# A nanobody against an Absicoccus exonuclease

The target was an exonuclease from Absicoccus, or possibly one domain of it: MIDTYVAFDVETPNTRNDRMSAIGIAVIKKNQIADTFYTLINPETYFNAFHMELTHIGPQTVKHAPTFKQAWPTLETYLDQGILLAHNATFDIHVLLFCLKTYHIPWKSYIDYADTVRIGKACYPELENHRLNTMCDALGIPLNHHNALSDAKACASLFTNFYEQINTDYYIRTFDVAQNKTLKPWQ

The starting binder was a nanobody (VHH) with this sequence: QLQLVESGGGLVQPGGSLRLSCEASGFTSSTSTMGWYRQAPGKQRELVAFILFSGITNYADSVKGRFTISRDNAKNTVYLQMNSLRPEDTAIYYCAKSKTGTLSDDESAVDYWGKGTPVTVSS

All structures and outcomes described here were predicted by computation, and none was measured in an experiment. Residues are numbered sequentially along each chain, without an antibody numbering scheme.

The site on the target brought together a strand running from F37 to L40, a loop comprising H64, A65 and P66, and a helix bearing Q70, A71 and T74. In CDR2 of the starting binder, F50 lay against target H64, L52 against target P66, and both S54 and I56 against target Q70, while F53 reached strand, loop and helix at once. In CDR3, T100 was hydrogen bonded to the target strand and T102 to the target loop. Each candidate was made from the best design so far, called the baseline, and compared with it.

## Where strand, loop and helix meet

The first candidate, T102→I in CDR3, was predicted to bind far worse than the starting design. The threonine had made a hydrogen bond to the backbone of target H64 and rested against target A65. Isoleucine keeps the branched shape of threonine but replaces its hydroxyl with an ethyl group, so it cannot make that bond and needs more room. The candidate could not be placed reliably on the target, so the lost bond and the added bulk were plausible causes only.

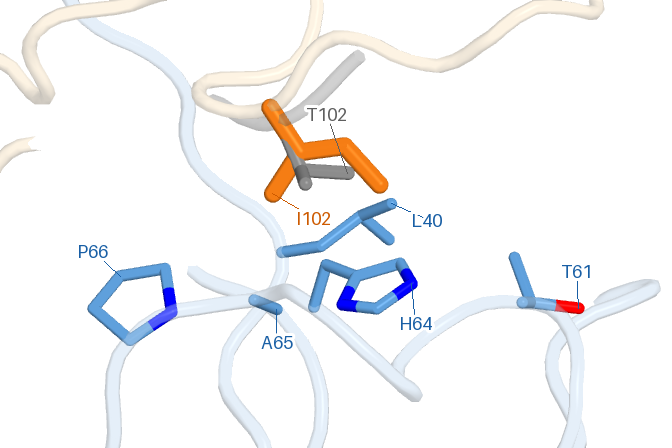
Binder mutation T102→I, with the old side chain in gray, the new one in orange, and target residues L40, T61, H64, A65 and P66 in blue. Here and below, any dashes link polar atoms that lie close in one sampled model; the discussion ignores those that don't recur across predictions.

With F53→R in CDR2, predicted affinity fell sharply. The phenylalanine ring had been seated among target F37, T39, P66, A71 and T74, which together offer an aromatic ring, a proline ring and several methyl groups. Arginine yielded no dependable model of the complex. Its flexible chain and charged tip were probably a poor match for this largely nonpolar patch, where it would have to shed water without an acidic partner in return.

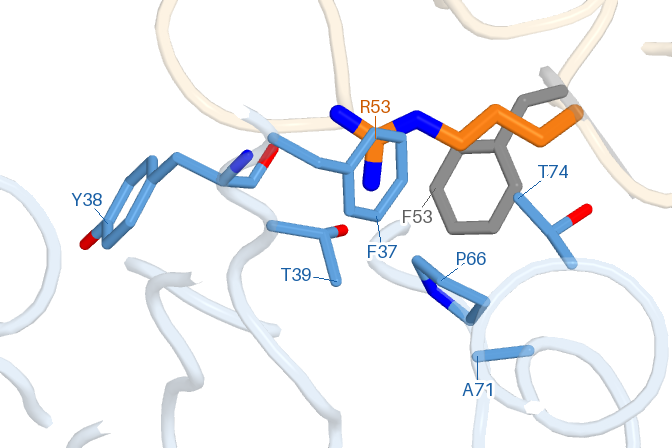
F53→R, laid onto the baseline pose, among target F37, Y38, T39, P66, A71 and T74.

The CDR3 mutation T100→L was inferior by the score. Binder T100 had formed a hydrogen bond from main chain to main chain with target L40 and had also packed against that residue. Leucine could in principle do both, yet its binding mode was left uncertain. Side chains that branch at the β carbon, as threonine does, tend to favor an extended backbone, and this may have helped to line CDR3 up with the target strand. The starting design remained the baseline.

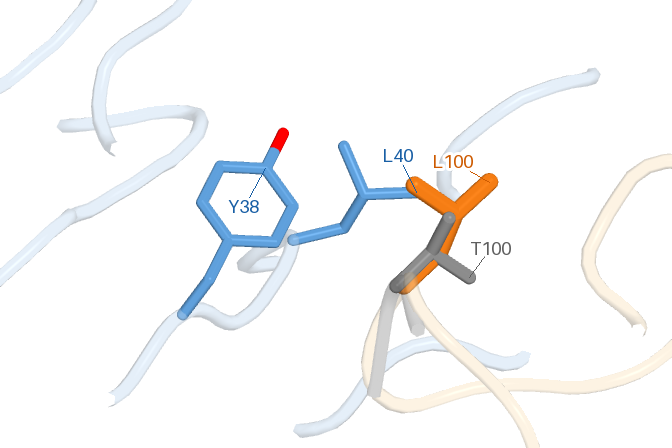
T100→L beside target Y38 and L40.

## CDR3 along the target strand and loop

Further along CDR3, A109→F was predicted to bind better. The alanine had made no consistent contact with the target, whereas the phenylalanine just reached target L40 and T61. A large ring could plausibly span a gap that a methyl group could not, covering a little of the nonpolar surface of those two side chains. The contact was light, however, and may not have explained the whole gain. F109 was carried forward in the new baseline.

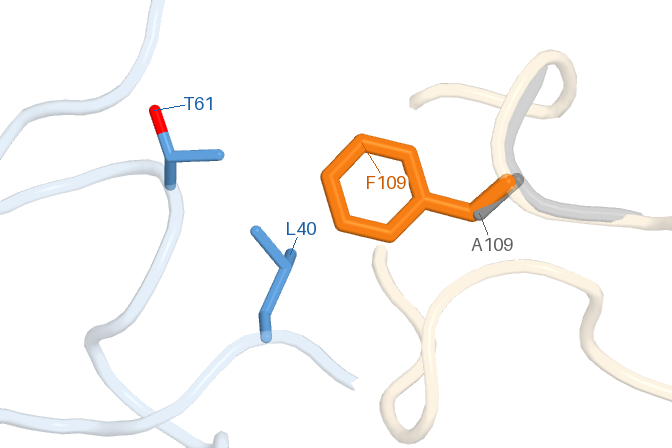
A109→F with target L40 and T61.

The next candidate, T102→N, was far inferior to that baseline by the score. No trustworthy pose emerged to show whether asparagine could replace the threonine's hydrogen bond to the target H64 backbone or its contact with target A65. Asparagine can form hydrogen bonds, but its polar atoms lie further from the main chain and it has no methyl group. Taken with the isoleucine result, this suggested that neither branching nor polarity was enough alone, and that the position suited a compact residue with a closely placed hydroxyl.

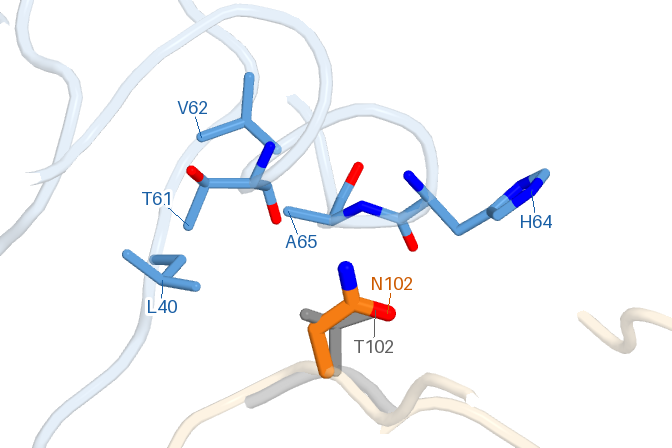
T102→N, superimposed on the baseline pose, near target L40, T61, V62, H64 and A65.

Predicted affinity also fell steeply with G101→L. Binder G101 had only brushed target Y38, T39 and P66, but it lay between the two hydrogen-bonding threonines of CDR3. Glycine lets a main chain approach a surface closely and adopt angles that are difficult for other residues. The leucine's contacts could not be established, but it may have crowded the target or bent the loop enough to displace both of its neighbors.

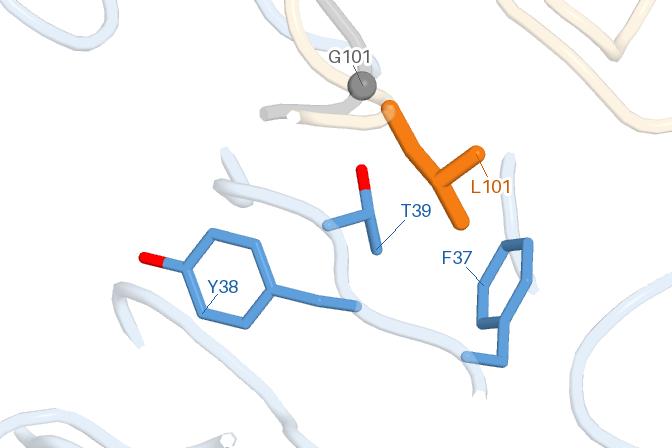
G101→L, placed on the baseline pose, beside target F37, Y38 and T39.

The candidate carrying F109→L was predicted to bind much worse. In place of the ring's light contact with target L40 and T61, there was no well-defined binding mode at all. Leucine is hydrophobic too, but it is shorter and lacks a flat aromatic face, which suggested that reach or shape mattered here. The loss was larger than such slight contacts would readily explain. The baseline kept F109.

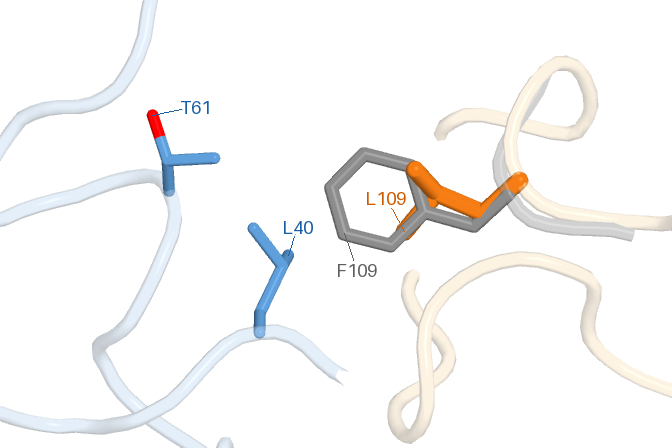
F109→L next to target L40 and T61.

## CDR2 beside target H64 and Q70

In CDR2, F50→N lowered predicted affinity. The phenylalanine had lain against target H64, while the asparagine made no lasting contact with the target. An aromatic ring gives histidine a broad surface to pack against, and the short, polar amide apparently could not stand in for it.

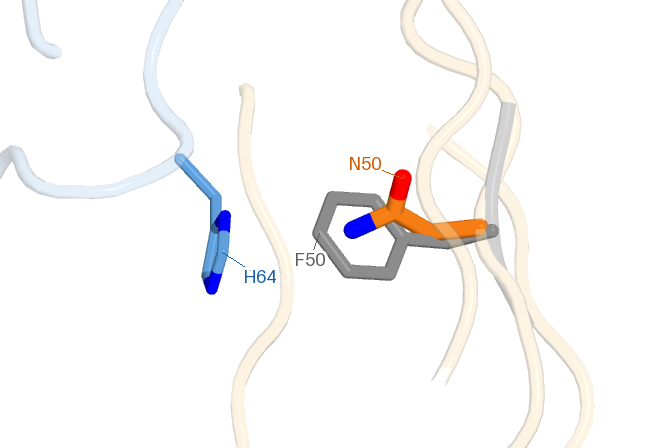
F50→N with target H64.

The mutation N58→E was superior by the score. Both the old and the new side chain only grazed target H64, so the contacts did not account for the gain. Glutamate is longer and negatively charged, and an attraction to the histidine was conceivable if the latter carried some positive charge, but no salt bridge or hydrogen bond to it was seen. E58 joined F109 in the baseline.

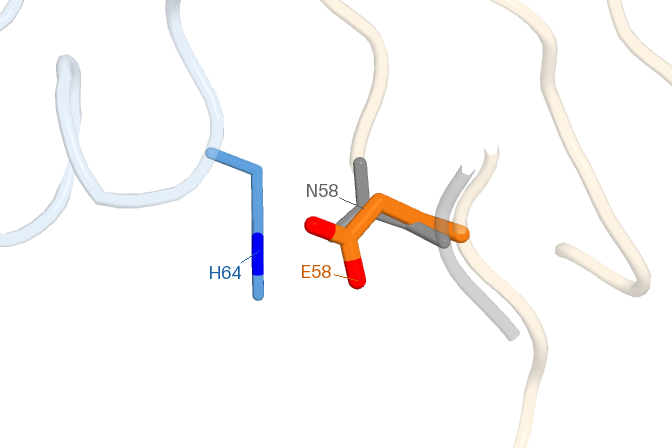
N58→E near target H64.

Predicted affinity rose with S54→T. The serine had packed against Q70 on the target helix, and the threonine kept the same partner. Threonine retains the hydroxyl while adding a methyl group, which may have filled the contact more snugly or restricted the motion of CDR2. The unchanged pattern of contacts could not distinguish these explanations. The baseline now carried T54, E58 and F109.

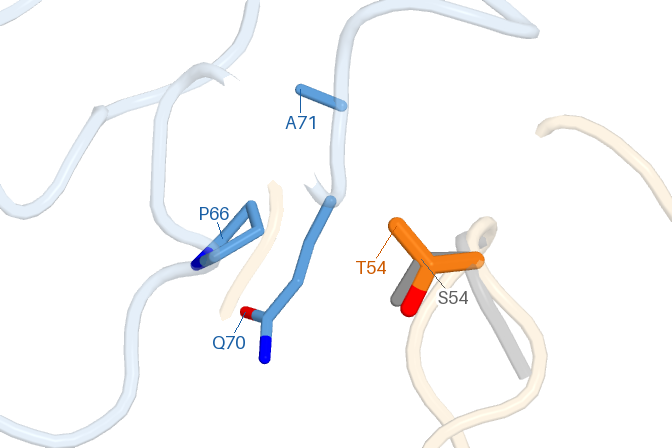
S54→T with target P66, Q70 and A71.

## The CDR3 glycine and the flanks of CDR2

On this baseline, G101→K was predicted to bind far worse. The glycine's glancing contacts with target Y38, T39 and P66 gave way to a complex that could not be modelled with confidence. Lysine is flexible and charged, whereas the leucine tried earlier is branched and nonpolar. Their similar outcomes pointed to a limit on space or backbone shape more than to a preference about polarity.

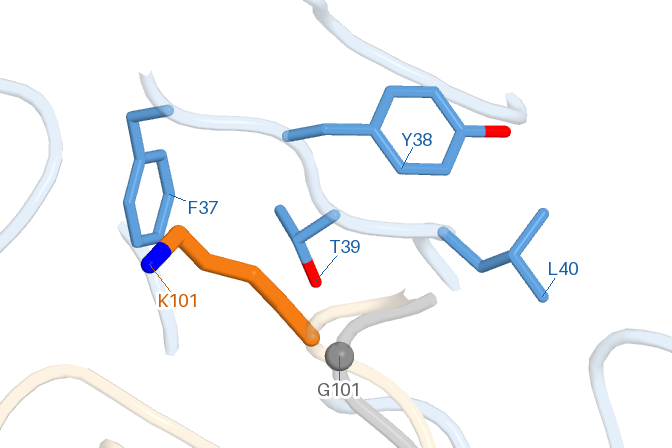
G101→K, overlaid on the baseline pose, along target F37, Y38, T39 and L40.

In CDR2, I56→T was inferior by the score. The isoleucine had rested on target Q70, and the threonine no longer held a steady contact with the target. Although glutamine ends in a polar amide, its methylene groups and the face of that amide can support packing. The smaller, more polar threonine probably lacked the reach to use them. Threonine had thus helped at binder position 54, where it added bulk beside target Q70, and hurt at position 56, where it removed some.

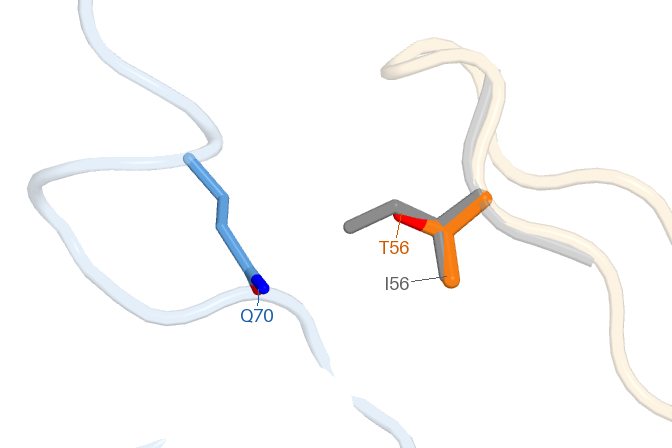
I56→T beside target Q70.

With E58→P, predicted affinity fell. The glutamate's faint contact with target H64 disappeared, and elsewhere in CDR2 binder L52 lost its packing against target P66. Proline constrains the backbone and has no amide hydrogen to donate. The loss of a contact several residues away suggested that the mutation had altered the shape or seating of CDR2, in addition to removing whatever the glutamate contributed.

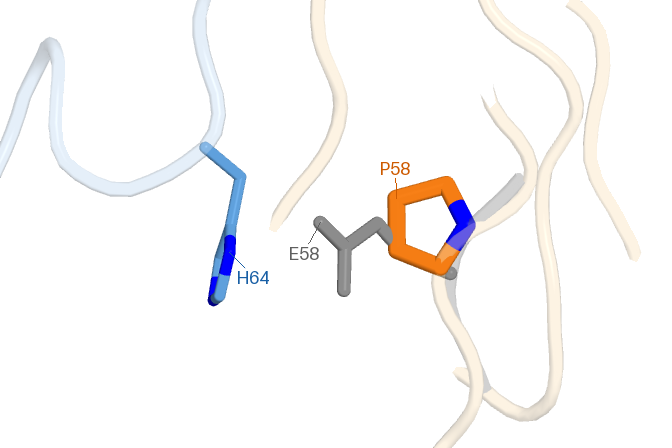
E58→P with target H64.

The candidate with F50→S was predicted to bind worse. Like asparagine before it, serine failed to maintain the contact that the phenylalanine had made with target H64. Two small polar residues, tried on different baselines, had now given the same result. This supported the inference that the position needed a sizeable packing surface, although it did not show that the surface had to be aromatic.

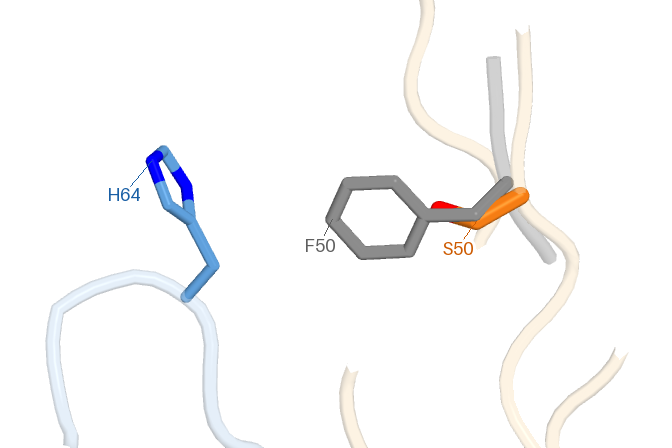
F50→S near target H64.

## Side chains facing the target strand

The CDR3 mutation F109→V was far inferior by the score. In the baseline by this stage, F109 packed against target L40 and T61, which it had only skimmed when first introduced. Valine made no persistent contact with either. Phenylalanine had now been favored over alanine, leucine and valine, all of them nonpolar and all smaller, so the length and breadth of the ring seemed to matter more than hydrophobicity alone.

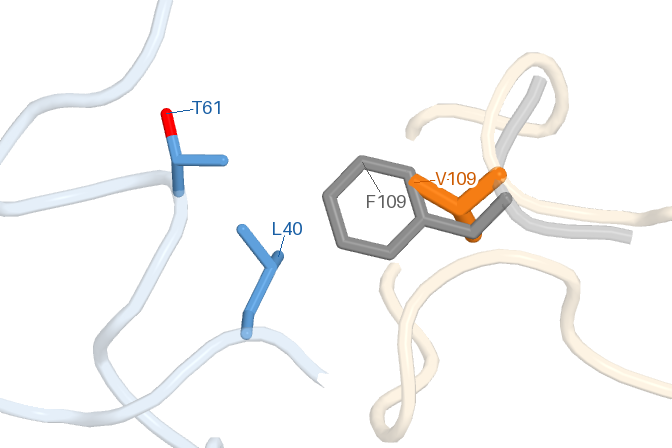
F109→V with target L40 and T61.

A large fall in predicted affinity followed F53→Q. The mutation removed the ring that had packed against target F37, T39, P66, A71 and T74, and no reliable arrangement of the complex was found without it. Because glutamine is neutral, the earlier arginine result was unlikely to be a matter of charge alone. Both residues put a flexible chain with a polar end where a rigid, nonpolar ring had apparently bridged three parts of the target.

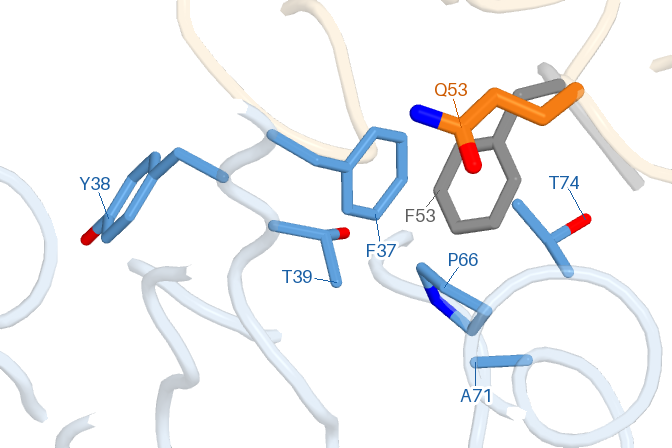
F53→Q, laid onto the baseline pose, among target F37, Y38, T39, P66, A71 and T74.

The candidate bearing G101→Y was predicted to bind much worse. Where glycine had lightly touched target Y38, T39 and P66, tyrosine left the position of the binder in doubt. A ring might in principle have paired with the target's tyrosine or proline, but aliphatic, charged and aromatic replacements had now all carried a heavy cost. Lack of room, or a backbone conformation peculiar to glycine, would fit all three. Small replacements were not tested.

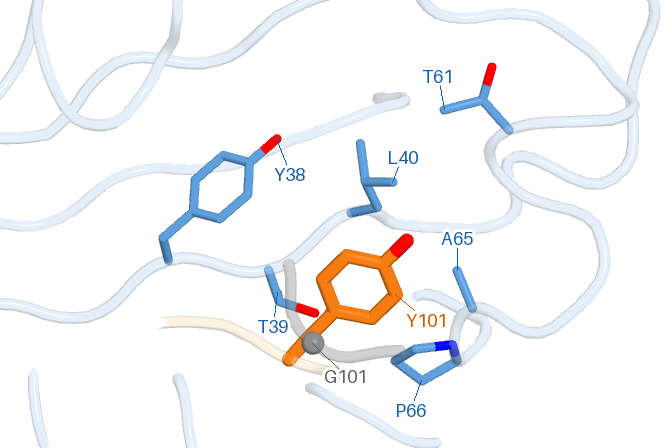
G101→Y with target Y38, T39, L40, T61, A65 and P66.

Nearby in CDR3, K99→V lowered predicted affinity. Lysine and valine each made only marginal contact with target Y38, so little changed at the mutated position itself. Binder F109, however, lost its packing against target T61. The lysine may have helped to hold CDR3 in a shape that presented the ring to the target, a role that the short, branched valine apparently filled less well. The baseline kept K99.

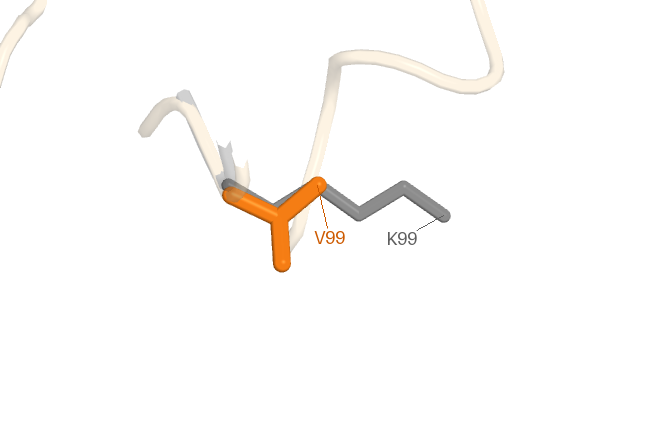
K99→V in the binder, with no target residue close enough to be drawn.

## The interface as a whole

The best design of the series carried S54→T/N58→E/A109→F and had this sequence: QLQLVESGGGLVQPGGSLRLSCEASGFTSSTSTMGWYRQAPGKQRELVAFILFTGITEYADSVKGRFTISRDNAKNTVYLQMNSLRPEDTAIYYCAKSKTGTLSDDESFVDYWGKGTPVTVSS

It was predicted to bind far better than the starting design, and its interface was modelled with moderate confidence. It retained the starting contacts, with T54 in place of S54 against target Q70, and added the packing of F109 against target L40 and T61.

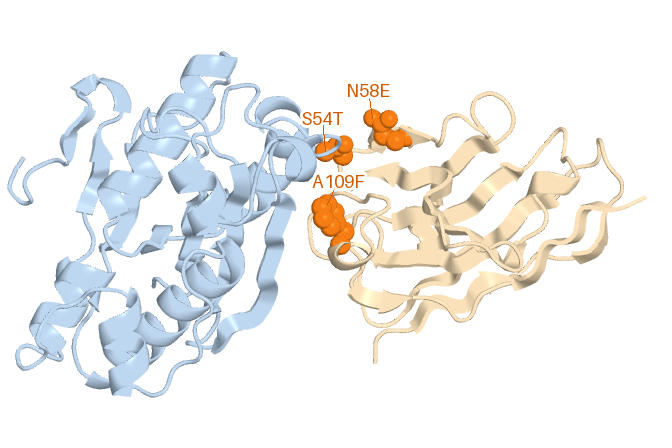
The whole final complex, with the target in pale blue, the binder in pale orange, and the side chains from S54→T/N58→E/A109→F as orange spheres.

Against this target, the predictions favored three phenylalanine rings on the binder: F53 in the patch formed by target F37, T39, P66, A71 and T74, F109 over target L40 and T61, and F50 against target H64. Polar or charged replacements at 53 and smaller aliphatic ones at 109 were especially costly, and small polar residues at 50 were also disfavored.

In CDR3, the predictions favored keeping the compact T100, G101 and T102 segment, with its hydrogen bonds to the backbone of target L40 and H64. The changes to avoid were a bulky side chain at 101, the exchange of threonine at 102 for a larger residue without its hydroxyl, and leucine at 100. Lysine was preferred to valine at 99, despite having little direct contact.

In CDR2, the favored arrangement placed T54 and the nonpolar I56 against target Q70 and preserved the contact of L52 with target P66, although L52 itself was never varied. At binder position 58, glutamate gave the best predicted binding of the residues tried, and proline was the one to avoid.